# A minibinder against a Pseudoalteromonas periplasmic heavy metal sensor

We begin with a minibinder of 67 residues and three helices, sitting against a periplasmic heavy metal sensor from Pseudoalteromonas. Every structure and binding effect here is inferred by computation, not observed in an experiment.

The starting binder: SVSEEELKALAEEALATDPEDVDLDTAREIIQLAEDYVEANGEEDAPDEIESAMIYLYSILDEAENQ

The target: MNIKTNLTSIILCSGMLFTSLAQAGNSHHSGKHYLLTGHAAAKLSLTDEQQTKIADILSEKRSQMKAVKAMRSDNKHAFKNIVESDTFDEQQAKETITQMQTVKAQMLLAKLKSKQQIWYLLDEQQREKWAHMQNKRMRRN

Helix 3 makes most of the contacts. Its S52, I55 and Y56 gather around target Y34, while D48, E51, D62 and E63 form salt bridges with target lysines. Helices 1 and 2 lean on the target's N-terminal stretch around M16, and the loop before helix 3 hydrogen-bonds through its backbone to target K111.

We compare each candidate with the baseline, the best design so far. Residues belong to the binder unless I assign them to the target.

## The loop before helix 3 and the target's N-terminal stretch

We first try A46M, and predicted target engagement is comparable to the baseline. Either residue bonds to target K111 through its backbone, which may explain the tolerance. The binder shifts, gaining contacts with target H39 and K115 but losing several with target M16. We keep alanine.

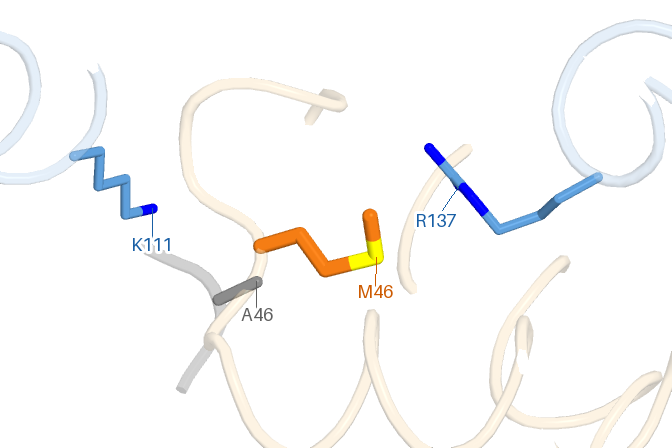
A46M near target K111 and R137, with the old side chain gray, the new one orange and target residues blue. Only one of the repeated predictions is pictured each time, with dashes for its possible hydrogen bonds; the discussion ignores those that don't recur across predictions.

Under E13A, A16D and D62E, predicted binding is improved. In helix 1, positions 13 and 16 go from no steady contact to grazing target M16 and H29, respectively. In helix 3, position 62 trades a salt bridge with target K136 for packing and a hydrogen bond with target H132. Glutamate's longer reach may help, but we cannot separate the three mutations. All enter the baseline.

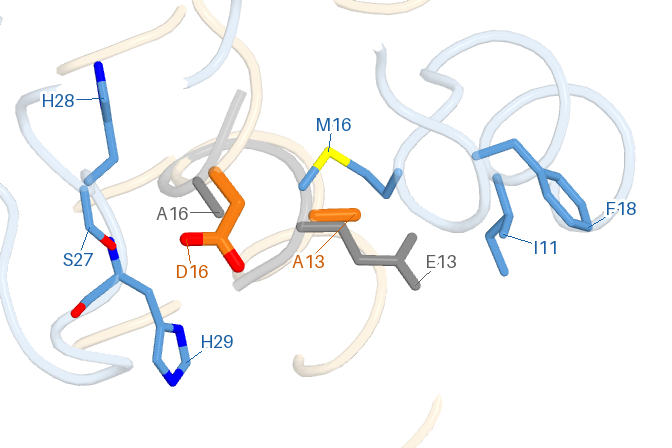
A16D and E13A, with target residues including M16, F18 and H29.

After E29Q, computed binding improves. This helix 2 residue goes from brushing target N6 and I10 to resting against target I3. A neutral amide plausibly suits these hydrophobic neighbors better than a charge does. We carry Q29 forward.

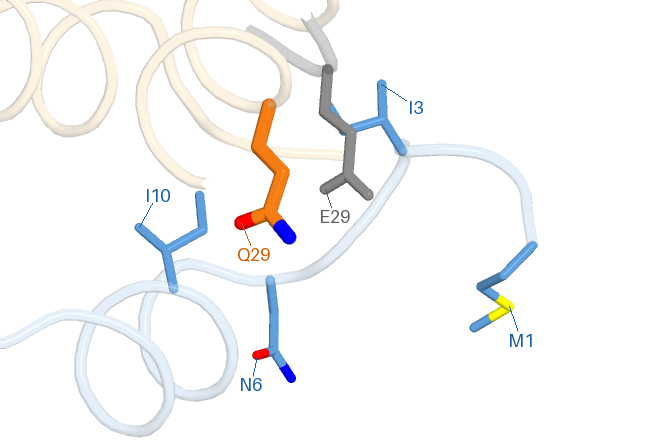
E29Q among target M1, I3, N6 and I10.

## Helix 3 around target Y34

The candidate with T26Q, S52W and I55Y has sharply decreased predicted affinity. In helix 2, Q26 still meets target M16 but loses the hydrogen bond to target S14. W52 reaches target L35 and L58, yet gives up serine's hydrogen bond to the target Y34 backbone. Y55 leaves target W130 and M133 for target Q134 and R137. The larger side chains may spoil a close fit, though no single mutation can be blamed.

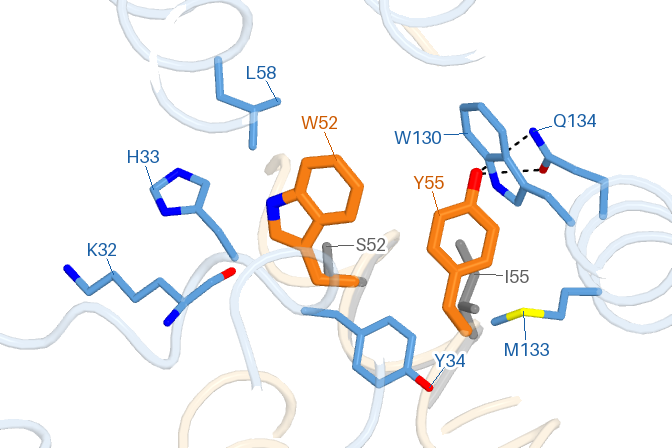
S52W and I55Y, with target residues including H33, Y34, W130 and M133.

Together, Q29M, Y56N and E63N greatly reduce modelled engagement. M29 leaves target I3 and only skims target I10. N56 retains target Y34 but loses target H39, and neutral N63 drops the salt bridge to target K43. Losing both an aromatic ring and a charge pair is a plausible cause. The baseline stands.

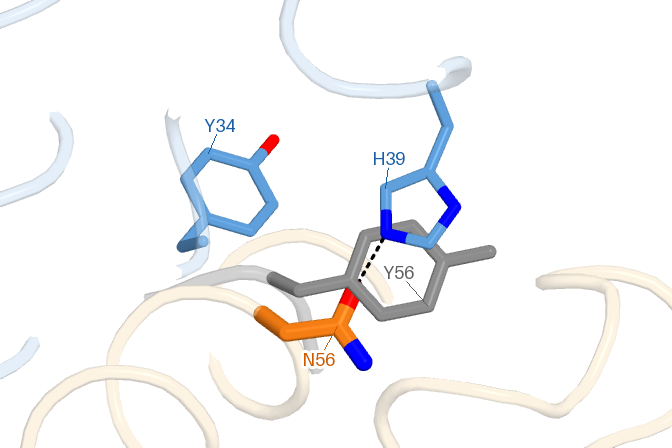
Y56N beside target Y34 and H39.

## The connecting loops

Under P19H, E44L and P47M, predicted binding is preserved. Position 19 lies against target H39 either way, and position 47 remains without a steady partner. L44 and its neighbor E43 lose their backbone bonds to target K111, but as the binder shifts, E43 forms a salt bridge with that lysine, perhaps compensating. We adopt none of these mutations.

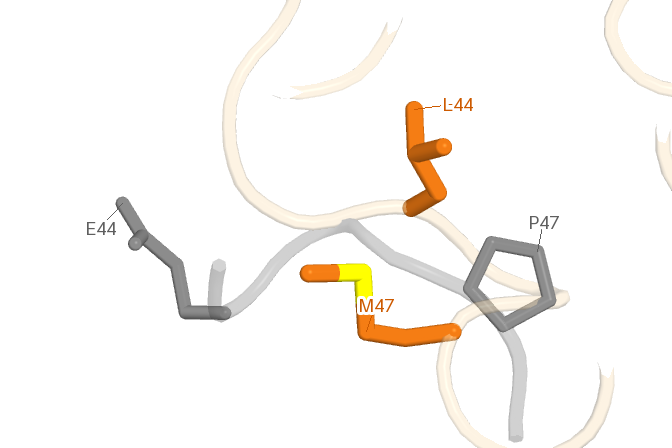
E44L and P47M, with the old binder superimposed on the new pose and no target residue near enough to draw.

After D23Y, expected binding falls steeply. D23 has no steady target contact, and the tyrosine candidate cannot be placed reliably. Aspartate might support the loop's shape, but the contacts offer no explanation. We keep D23.

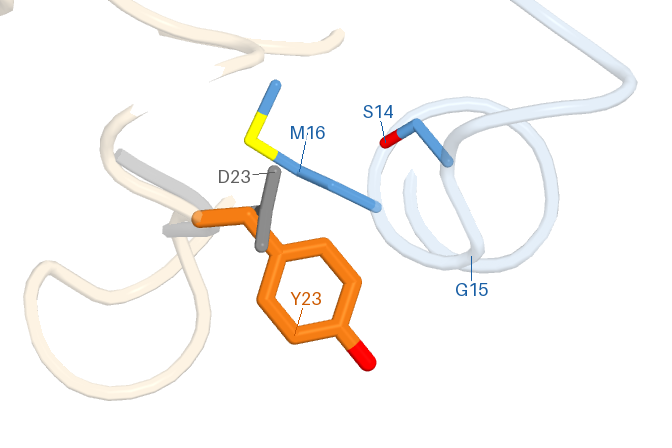
D23Y superimposed on the earlier pose, near target S14, G15 and M16.

## Along the three helices

The S59D candidate has much lower predicted affinity. In helix 3, the small serine lightly touches target H39, K43 and M133. Aspartate might seem a partner for that lysine, but it finds no steady contact, and the binder sits differently. There may be too little room for a carboxylate, and serine stays.

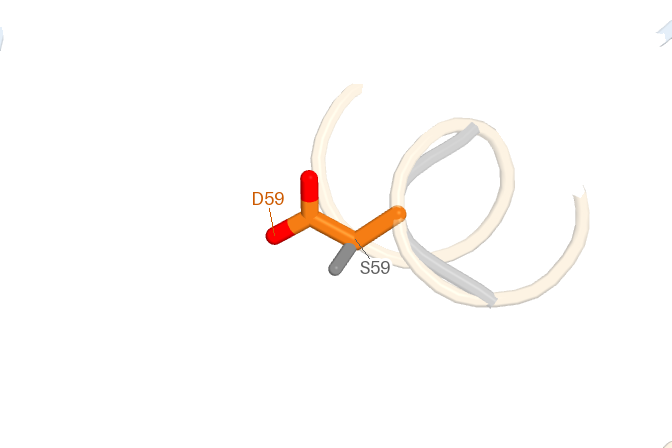
S59D, with the old binder overlaid on the new pose and no target residue within drawing range.

The combination of E12F, L15F and L33F strongly reduces computed engagement. In helix 1, F12 presses on target K32, which glutamate only grazes, and F15 adds target K32 and T37 to its contact with target Y34. Position 33, in helix 2, remains marginal. Meanwhile the binder shifts, separating L10 from target L7 and E43 from target R137. Extra local packing does not guarantee a better design, and we discard all three.

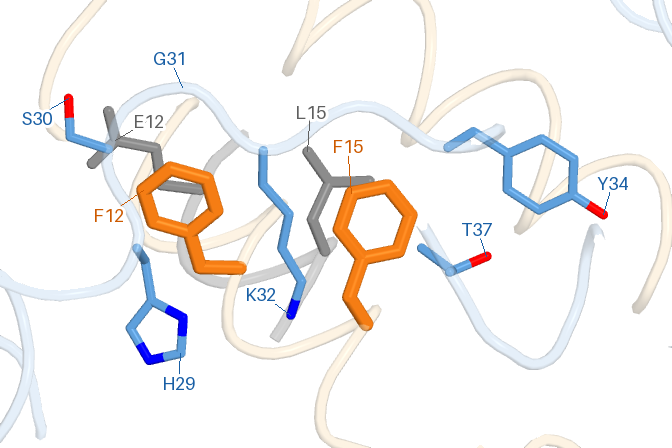
L15F and E12F, with target residues including K32, Y34 and T37.

Under R28V, predicted binding is severely impaired. R28 in helix 2 has no steady partner, whereas valine meets target H29 in a different binding arrangement. Valine's weaker preference for helices could matter, but the contacts do not establish a cause. Arginine stays.

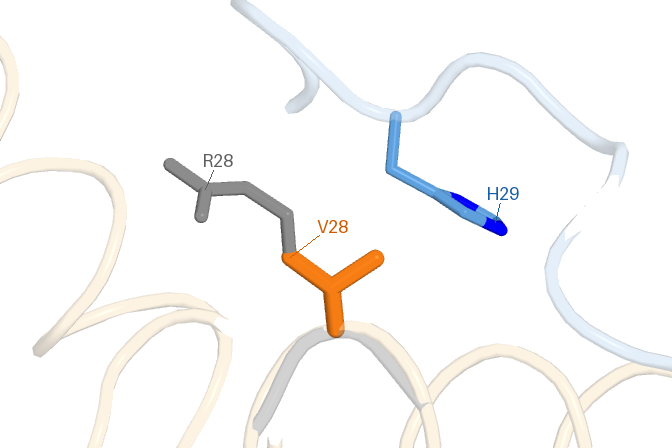
R28V near target H29, with the old binder overlaid on the new pose.

After Q29I, modelled binding is essentially unchanged. The binder shifts, and packing at position 29 moves from target I3 to target I10. Either uncharged side chain seems acceptable beside these isoleucines, and we retain glutamine.

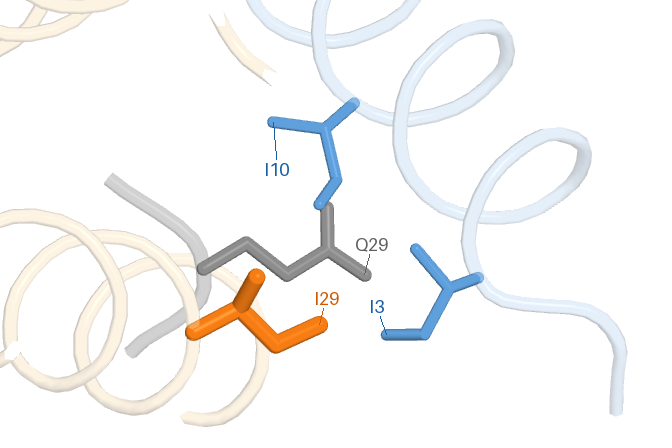
Q29I with target I3 and I10.

## Helix 3 and the loop leading into it

The E44H candidate has far lower predicted affinity. The backbone bond to target K111 disappears, and the binder takes a different pose. The earlier candidate containing E44L also loses that bond without an overall penalty, so this loss alone does not explain the result. We keep glutamate.

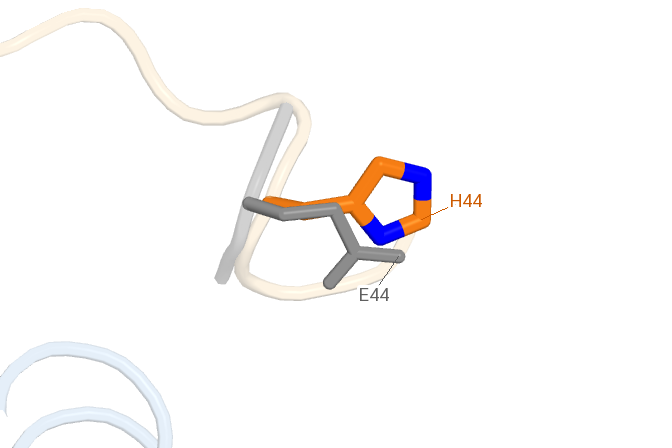
E44H, with the old binder placed on the new pose and no target residue close enough to show.

S59Q reduces expected engagement by a wide margin. Where serine sits lightly against target H39, K43 and M133, glutamine leaves the binder without a reliable placement. A charged and a neutral replacement have now both fared badly, suggesting that small size matters here. We keep serine.

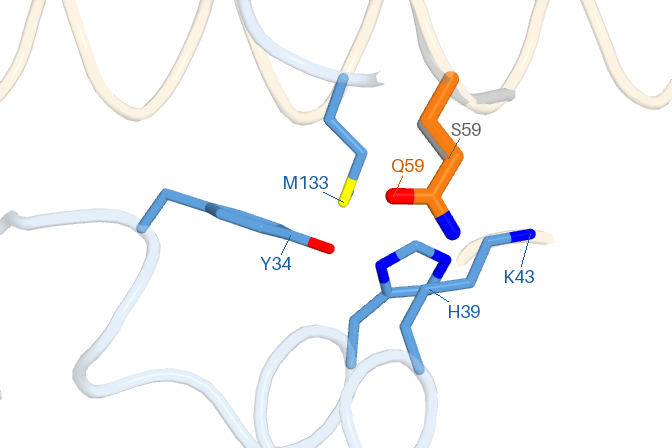
S59Q overlaid on the earlier pose, with target Y34, H39, K43 and M133.

Under Y56H, predicted binding is impaired. Histidine still contacts target Y34 and H39, but the binder shifts: S59 gains a hydrogen bond to target K43, and L10 loses target L7. Tyrosine's larger ring may fill this aromatic site better, which also fits the candidate containing Y56N. Tyrosine stays.

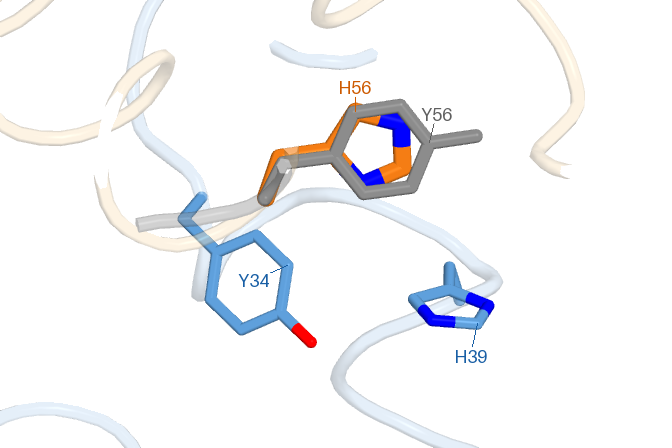
Y56H beside target Y34 and H39.

## The target's C-terminal stretch and its K32 loop

After Y58Q, computed binding is about the same. Tyrosine in helix 3 lies against target K136, R137 and R140, while glutamine merely brushes target K136. That packing apparently contributes little in this baseline, which we leave as it is.

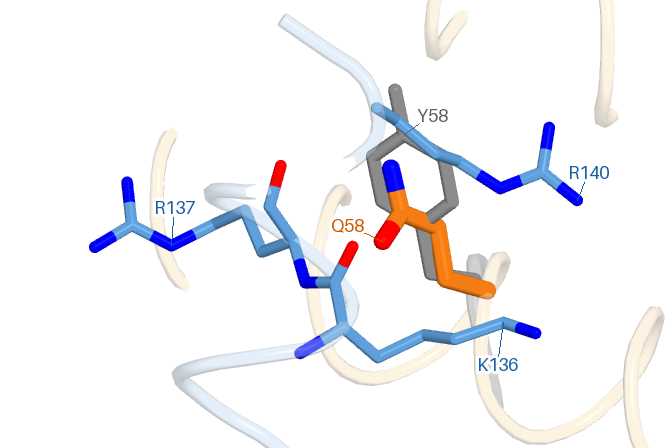
Y58Q with target K136, R137 and R140.

The E35D candidate roughly matches the baseline in predicted affinity. In helix 2, glutamate's glancing contacts with target R137, R140 and N141 give way to a salt bridge with target R139. Elsewhere, E43 loses its bridge to target R137, so the changes may cancel. We retain E35.

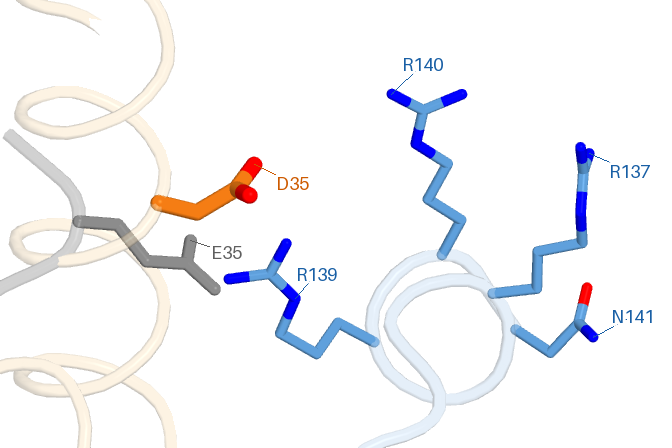
E35D among target R137, R139, R140 and N141.

Combining E12M, T17W and E49K greatly reduces modelled engagement. M12 loses a faint contact with target K32. In the first loop, W17 loses packing against target M16 and a hydrogen bond to target S20. In helix 3, K49 leaves target K32 and, in a different pose, just reaches target R139 and R140. Repulsion between the lysines could contribute, but these mutations are not tested separately. We take none forward.

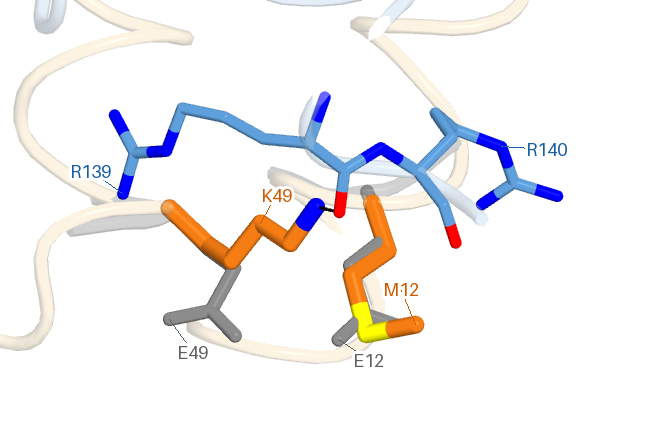
E49K and E12M, with target R139 and R140 and the old binder overlaid on the new pose.

Under M54R, predicted binding is improved. Methionine in helix 3 rests against target R137, whereas arginine hydrogen-bonds to the backbone of target Q134 and K136. Helix 2 also gains packing, with R28 and I31 against target M138 and E35 against target R137. Arginine is a good donor to backbone carbonyls, and these gains appear to outweigh the like charge of nearby target R137. R54 joins the baseline.

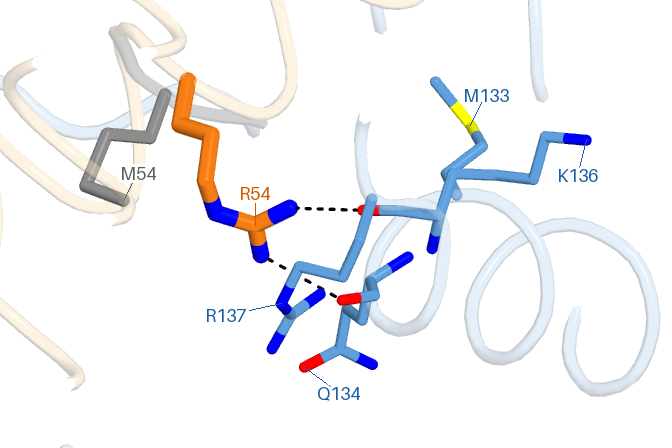
M54R with target M133, Q134, K136 and R137.

After E35D on this new baseline, expected binding is reduced. Glutamate now lies against target R137 and M138 and hydrogen-bonds to the latter's backbone. The shorter aspartate keeps the bond but loses the packing. A previously neutral mutation thus carries a cost, probably because E35 has more to lose once R54 is present. Glutamate stays.

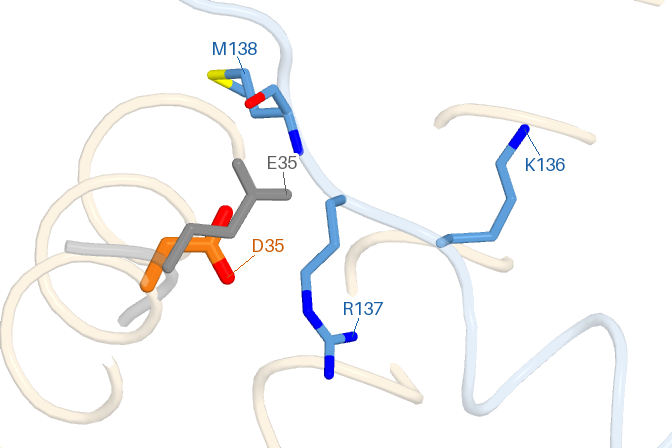
E35D with target K136, R137 and M138.

## The whole interface

The best design carries E13A, A16D, E29Q, M54R and D62E. Its predicted binding is far better than that of the starting design, and its interface is modelled with confidence.

Its sequence: SVSEEELKALAEAALDTDPEDVDLDTARQIIQLAEDYVEANGEEDAPDEIESARIYLYSILEEAENQ

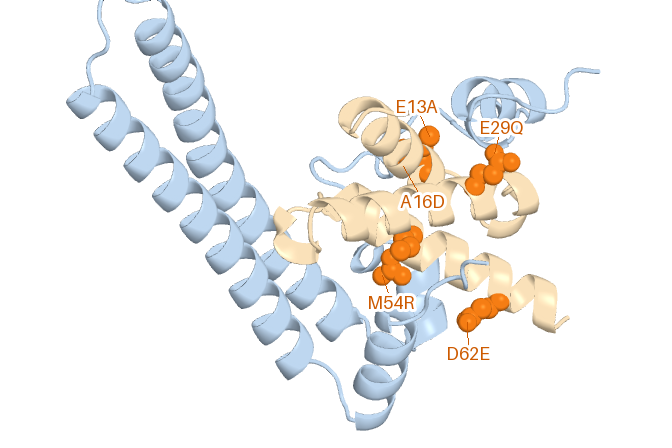
The final complex, with the target pale blue, the binder pale orange and side chains that differ from the start as orange spheres.

So what does this target want? The predictions favor a closely fitted helix 3 around target Y34: a small hydrogen-bonding residue at 52, an aliphatic one at 55 reaching target W130 and M133, tyrosine at 56 and a small serine at 59. The evidence for 52 and 55 comes from mutations made together. Acidic residues at 16, 43, 48, 62 and 63 complement the target's lysines.

They also favor an uncharged residue at 29, facing the target's N-terminal isoleucines. At the target's other end, they favor arginine at 54 to reach the backbone and, alongside it, the full length of glutamate at 35.

They argue against enlarging 59, shrinking 56, or adding several bulky aromatics at once. Finally, they counsel care with D23, R28 and E44, where a single mutation can be very costly even though the original residue makes little or no contact with the target.